Researcher: This site on an SMI1/KNR4 family protein from Flavobacteriaceae is mostly loops, with greasy side chains set among acidic ones. How does a binder cover such a surface without stranding charges away from water?

The target sequence is MTAAEFKKEWKPDDFFGWTEFSPEQLKRTTLSVSTKDFLKGGFPENAAPFLSFGLGDFGGKFRTVSEYYNGYHSLGTDAGKYWVFGVDGAGNPICMDAGTNDRIVLLDHEDKFQLDSIINKNVAELARCLVAYKKINEQIRAEFGQRGIADAKYSPKHIAELQKAFQEINPDIFTESDFWRDSIDDLLQNC

The starting minibinder, of 63 residues, is MKKSKKMIKKYVHHLQRILNRLARKLEELAKNGKSPDDPKYQKVLEKYKEFAEIAQDLLDKLR

Co-folded model of the target and the binder:
């Protein structure tokens, strides 16, 4: 999936926003060319499940965990390689790990920003997974409104469709991504 | 209870972030001369009210 295809499939609206990362913002990072080129096309400011993206909460600049969370006595050894570009609903930073080919990770802000989970192997795979989740949520909203999302009205059929979509993106996703495995388990627990 | 309190707290915090964004958008519209009667202002306000109501209902479940 290209960045242009991602934006077209996402169909950004005027209310929840689409953030773009400028060449000037990306220049200071140690991210790969392919990651920077993808991010120049932009990212949704809000996405299921409970994720937010953009630099608005981070002073408009890409910063590493060590730069932004300057309690470095409590930080893990990889904090200088984690480039923050988002946050989850619990306040945990979503980072691109320059030490492992820009894989997408979630860090635990309550446990010295240590690795909580691996989300995706790169930003393009993350984008595909976010689109898949959005499509399931569109079905829930069509049947139950936004209240359906809040009440977690996912049927076993919805969850199976999402699992299938994730496995079509990456057949090994539930081995490689404890984040997406746990996300599916959370949906099943509420079903 | 099918939904854990941990998941409810996570969604409430996410909704609070959305509400803060919508509130900033309302402030921005007001600074640009849009009155509360303006259709663009009203559309953002409607979304704000919808999410605020959901957030309040979820907070009530935590109590």

Modeller: At the outset it has no reliable placement on the target. All structures here, and all gains, losses and ties, are computed rather than measured. Each mutant is compared with the template, the best design so far.

Researcher: What about glutamate in place of Lys3, a binder loop residue with no assignable contacts?

Modeller: Predicted binding is essentially unchanged, so the template stays. Reversing this charge leaves the pose uncertain.

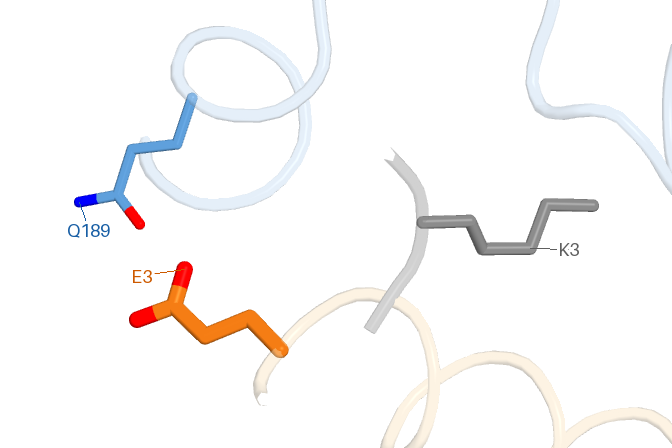
Glutamate (orange) in place of Lys3 (gray), with target Gln189 (blue) and the old binder laid onto the new pose. Only one of the repeated predictions is pictured each time, with dashes for its possible hydrogen bonds; a bond that most other predictions lack is treated as absent in the text.

Researcher: And methionine in place of Lys47, in helix 2, also without defined partners?

Modeller: That is predicted to boost binding greatly, and becomes the template. A pose emerges with Met47 against target Phe15. An uncharged, flexible chain probably suits that ring better than lysine.

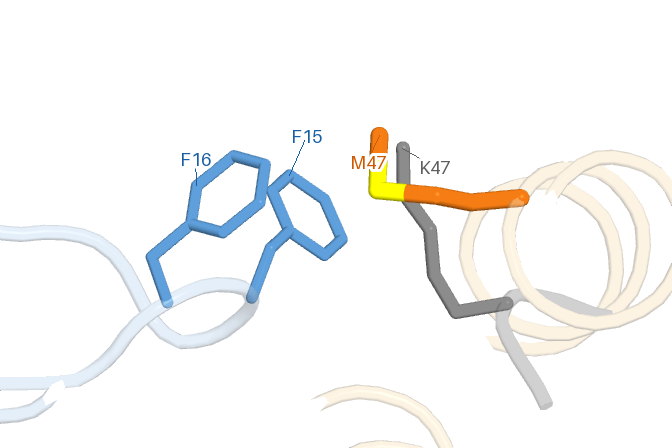
Methionine in place of Lys47, with target Phe15 and Phe16.

Researcher: Binder Phe51 rests on target Phe16. What does threonine in its place do?

Modeller: The calculation strongly disfavors it. The pose becomes uncertain, presumably because a small polar residue cannot replace packing between rings.

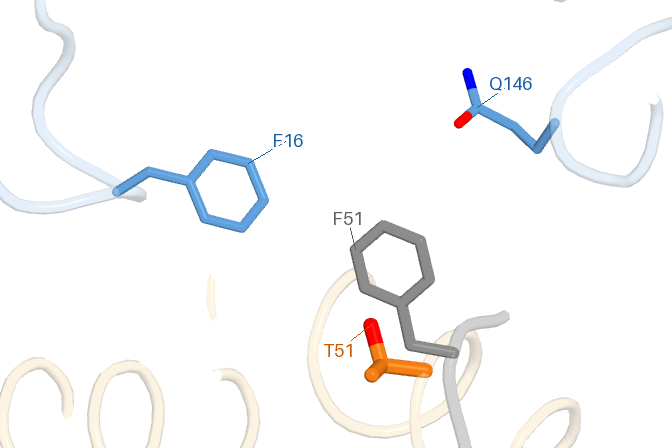
Threonine in place of Phe51, with target Phe16 and Gln146.

Researcher: How about methionine in place of Arg17, in helix 1, which touches target Ser52 and forms a salt bridge with target Asp57?

Modeller: It is predicted to diminish binding sharply. No dependable placement remains, suggesting that the charge pair helps position the helix.

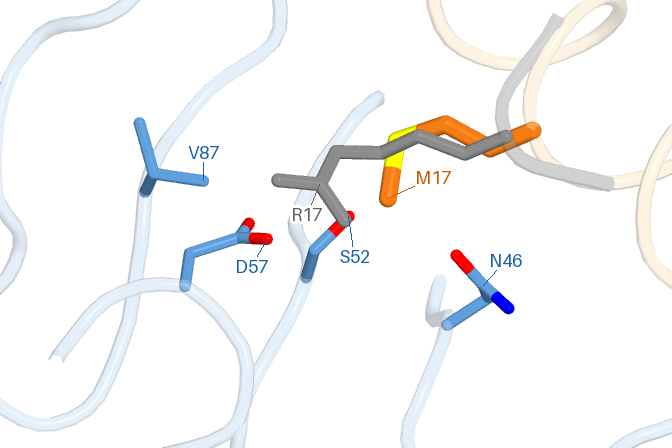
Methionine in place of Arg17, with target Asn46, Ser52, Asp57 and Val87.

Researcher: Tryptophan in place of Ile18, which lies against target Phe16 and Asn46?

Modeller: Heavily disfavored by the calculation. The binder loses its defined pose; the double ring may be too bulky for that space.

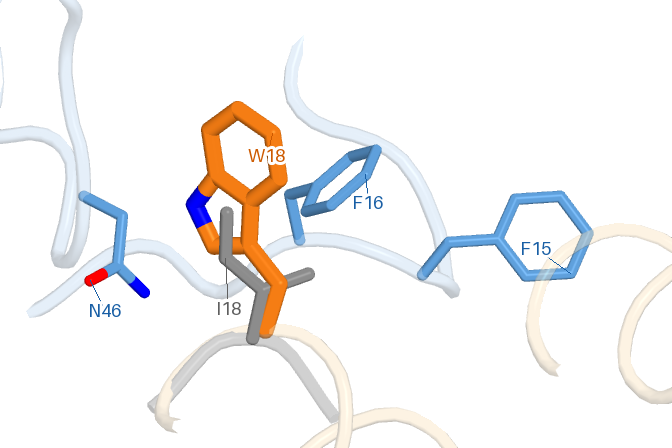
Tryptophan in place of Ile18, with target Phe15, Phe16 and Asn46.

Researcher: In helix 2, Ile54 meets target Arg147 and Ala150. What happens with tyrosine in its place?

Modeller: That swap is predicted to diminish binding greatly. The placement becomes unclear, perhaps because a long aromatic side chain cannot fit where compact isoleucine does.

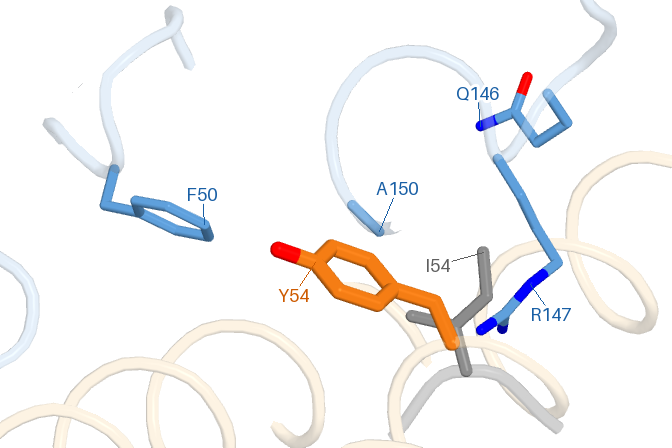
Tyrosine in place of Ile54, with target Phe50, Gln146, Arg147 and Ala150.

Researcher: And isoleucine in place of Leu22, which reaches target Phe15 from helix 1?

Modeller: The calculation disfavors it. Ile22 still touches that ring, and binder Arg21 gains contact with target Glu45, so the contacts don't explain the loss.

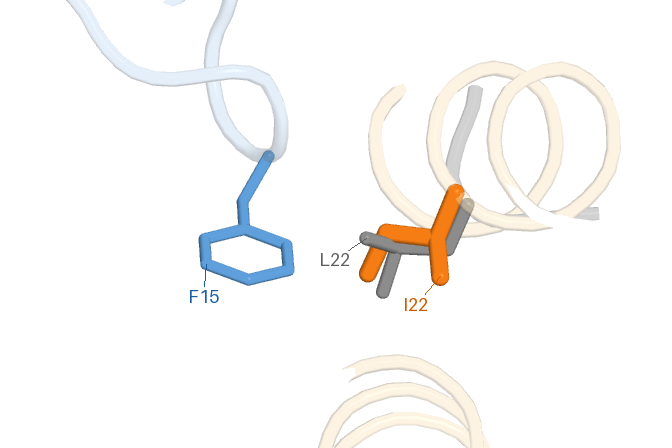
Isoleucine in place of Leu22, with target Phe15.

Researcher: Take tyrosine in place of Lys10 with arginine in place of Lys25. The former lysine lies along target Phe50, Gly89 and Ala90; the latter forms a salt bridge with target Asp14.

Modeller: Together they are predicted to diminish binding severely, leaving no trustworthy pose. Arginine keeps the charge, which makes crowding by tyrosine plausible, but either swap could be responsible.

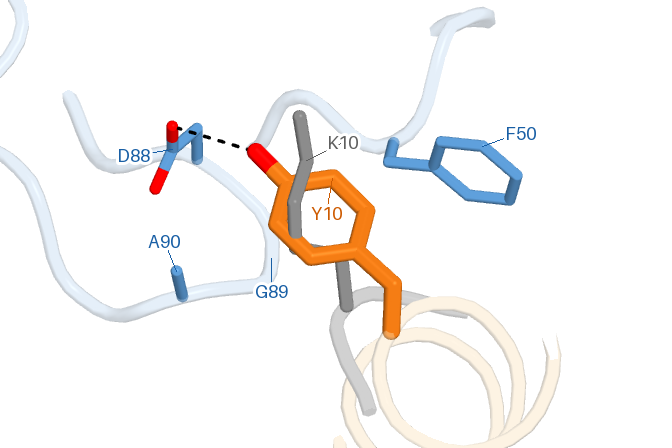
Tyrosine in place of Lys10, with target Phe50, Asp88, Gly89 and Ala90.

Researcher: What of histidine in place of Arg17, the partner of target Ser52 and Asp57, plus leucine in place of Ile18, beside target Phe16 and Asn46?

Modeller: This mutant is strongly disfavored by the calculation, and its placement is unresolved. Histidine, shorter and mostly neutral, probably cannot keep the salt bridge, though leucine's different shape may also matter.

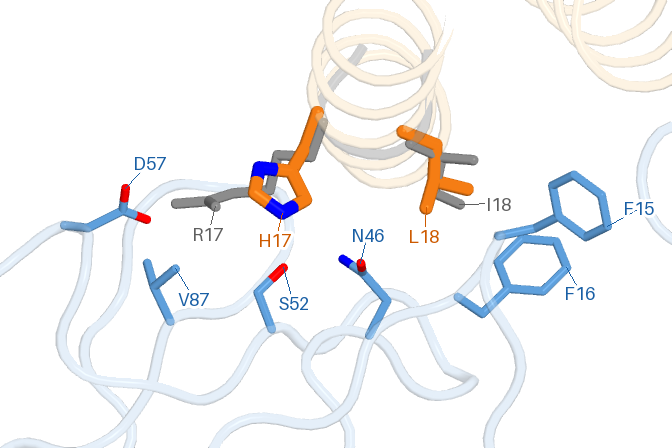
Histidine in place of Arg17 and leucine in place of Ile18, with target Phe16, Asn46, Ser52 and Asp57.

Researcher: Consider isoleucine in place of Met7 and phenylalanine in place of Tyr11. Both old residues touch target Phe50, and Tyr11 also meets target Ala150.

Modeller: The pair is predicted to boost binding, and both enter the template. Those contacts persist, Ile7 adds target Asp186, and binder Arg24 gains a salt bridge with target Glu45. Nonpolar packing may be snugger, though neither swap can be credited alone.

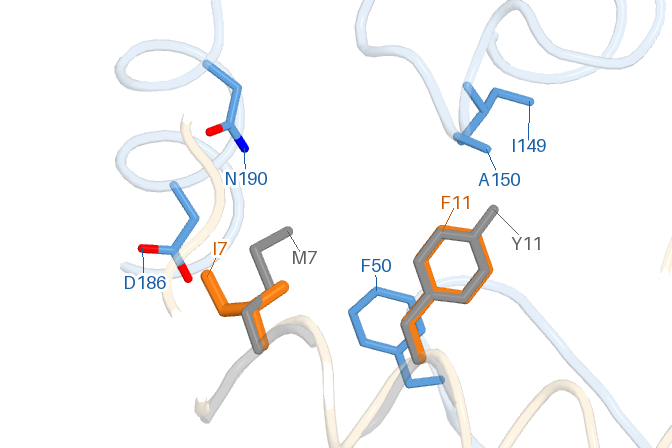
Isoleucine in place of Met7 and phenylalanine in place of Tyr11, with target Phe50, Ala150 and Asp186.

Researcher: Now methionine in place of Phe11, on target Phe50 and Ala150, with histidine in place of Lys43, which reaches target Phe15 from helix 2?

Modeller: The calculation disfavors that by a wide margin. Both positions keep their partners, but binder Arg24 loses its salt bridge, and binder His14 trades packing on target Asn46 and Leu51 for a hydrogen bond to the latter's backbone. Helix 1 may have shifted.

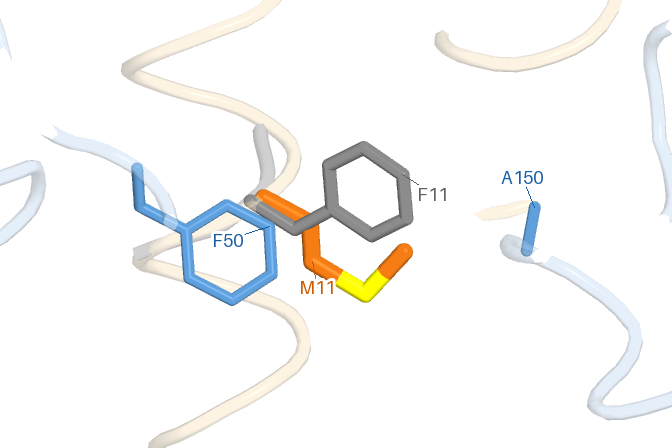
Methionine in place of Phe11, with target Phe50 and Ala150.

Researcher: Binder Lys3 now hydrogen-bonds to the backbone of target Ala150 and, through its own backbone, to target Asn190. What about tyrosine in its place?

Modeller: It is favored by the calculation and carried forward. Tyr3 hydrogen-bonds to the backbone of target Ile149 and nestles against target Ala150, Ala152 and Asn190. The ring's broad contact apparently outweighs a lost salt bridge between binder Lys10 and target Asp88.

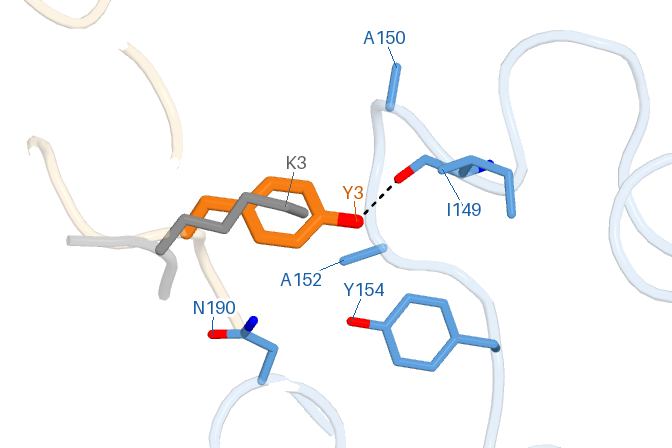
Tyrosine in place of Lys3, with target Ile149, Ala150, Ala152, Tyr154 and Asn190.

Researcher: And tyrosine in place of Lys2, which grazes target Asn190, with valine in place of Lys10, on target Phe50, Gly89 and Ala90?

Modeller: These are predicted to diminish binding greatly. Tyr2 still only grazes, Val10 misses target Ala90, and binder His13 and Arg17 lose hydrogen bonds to target Gly89 and Ser52. Valine may lack the reach, although its effect isn't isolated.

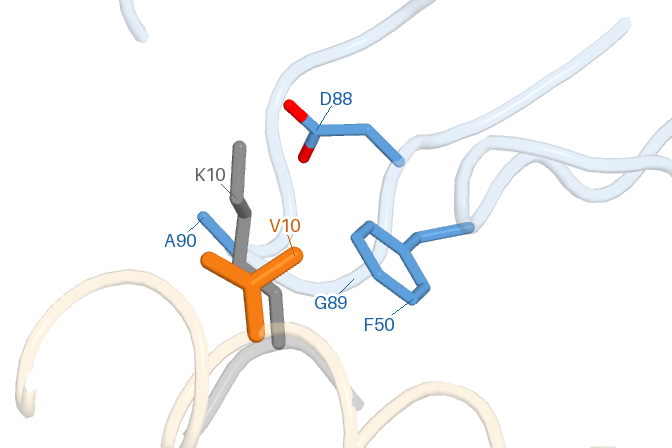
Valine in place of Lys10, with target Phe50, Asp88, Gly89 and Ala90.

Researcher: Arginine in place of Lys9, which brushes target Gly89?

Modeller: The calculation is about indifferent, and the template keeps lysine. Arginine has the same charge and the same faint contact, which likely explains the tie.

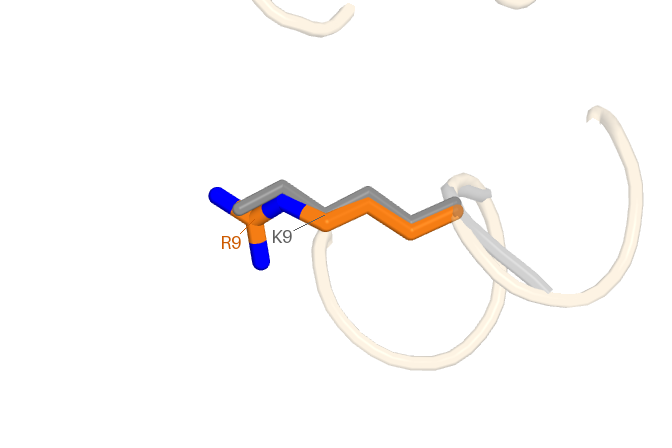
Arginine in place of Lys9, with no target residue near enough to draw.

Researcher: What about aspartate in place of Tyr3, against target Ile149, Ala150, Ala152 and Asn190, plus aspartate in place of Glu50, against target Gln146?

Modeller: Strongly disfavored by the calculation. Asp50 keeps its partner, but Asp3 makes no lasting contact, and binder Ile7 leaves target Phe50. Losing the ring probably loosens this end of the binder.

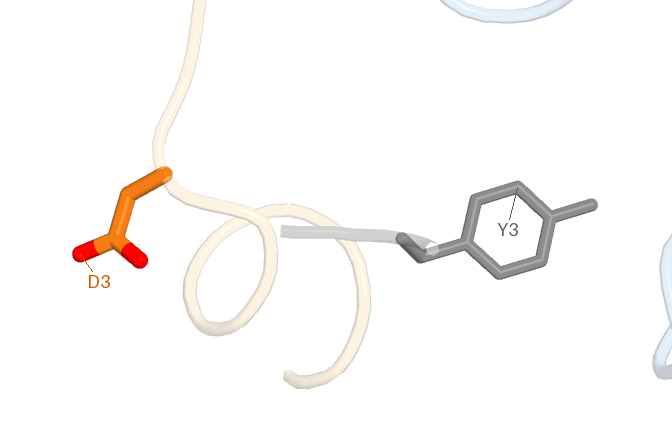
Aspartate in place of Tyr3, with the old binder laid onto the new pose and no target residue near enough to draw.

Researcher: Take proline in place of Ile18, on target Phe16 and Asn46, and glutamate in place of Lys40, which forms a salt bridge with target Asp14.

Modeller: The mutant is predicted to diminish binding steeply. Pro18 retains only target Phe16, and Glu40 finds no stable partner. Proline may distort helix 1, while the reversed charge may repel the target's aspartate.

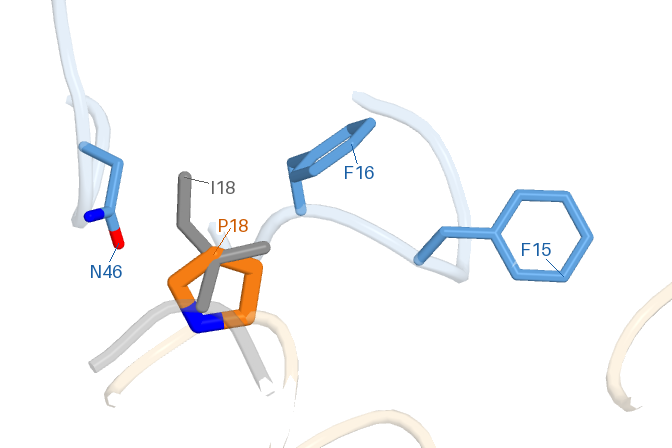
Proline in place of Ile18, with target Phe15, Phe16 and Asn46.

Researcher: How about glycine in place of Met1, on target Ala152, Asn190 and Cys191, with tryptophan in place of His14, on target Asn46, Phe50 and Leu51?

Modeller: The calculation favors this pair, and both join the template. Gly1 only skims the target. Trp14 keeps histidine's partners, adds target Phe16, Ala47 and Ala48, and hydrogen-bonds to the backbone of target Leu51. The larger ring plausibly fills spare room, though glycine's share is unknown.

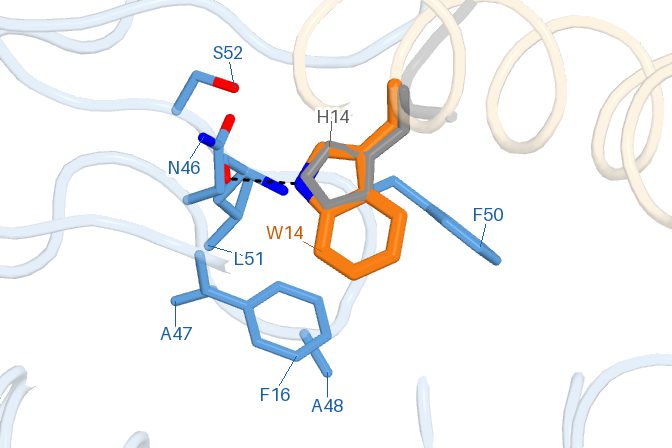
Tryptophan in place of His14, with target Phe16, Asn46, Ala47, Ala48, Phe50 and Leu51.

Researcher: Which design is best overall?

Modeller: That last mutant, which has a confidently modelled interface and is predicted to bind far better than the start.

Its sequence is GKYSKKIIKKFVHWLQRILNRLARKLEELAKNGKSPDDPKYQKVLEMYKEFAEIAQDLLDKLR

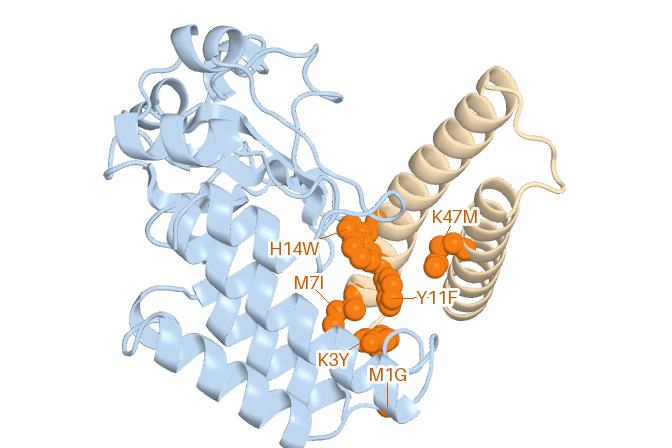
The whole final complex, with the target pale blue, the binder pale orange and side chains that differ from the start as orange spheres.

Researcher: So what does this target want from a binder?

Modeller: The predictions favor nonpolar cover for its phenylalanines: binder Met47 and Leu22 on target Phe15, binder Ile18 and Phe51 on target Phe16, and binder Ile7 and Phe11 on target Phe50, with binder Trp14 spanning the last two rings. Binder position 3 suits an aromatic ring that can hydrogen-bond.

Around that core, they favor keeping long, positive side chains. Binder Arg17, Arg24 and Lys25 pair with target Asp57, Glu45 and Asp14 respectively, although only Arg17 is supported by a lone swap.

They argue against bulky rings at binder positions 18 and 54, a small polar residue at 51, isoleucine at 22 and losing the charge at 17. Replacing binder Lys10 or putting proline in helix 1 also looks unwise, on the weaker evidence of paired swaps.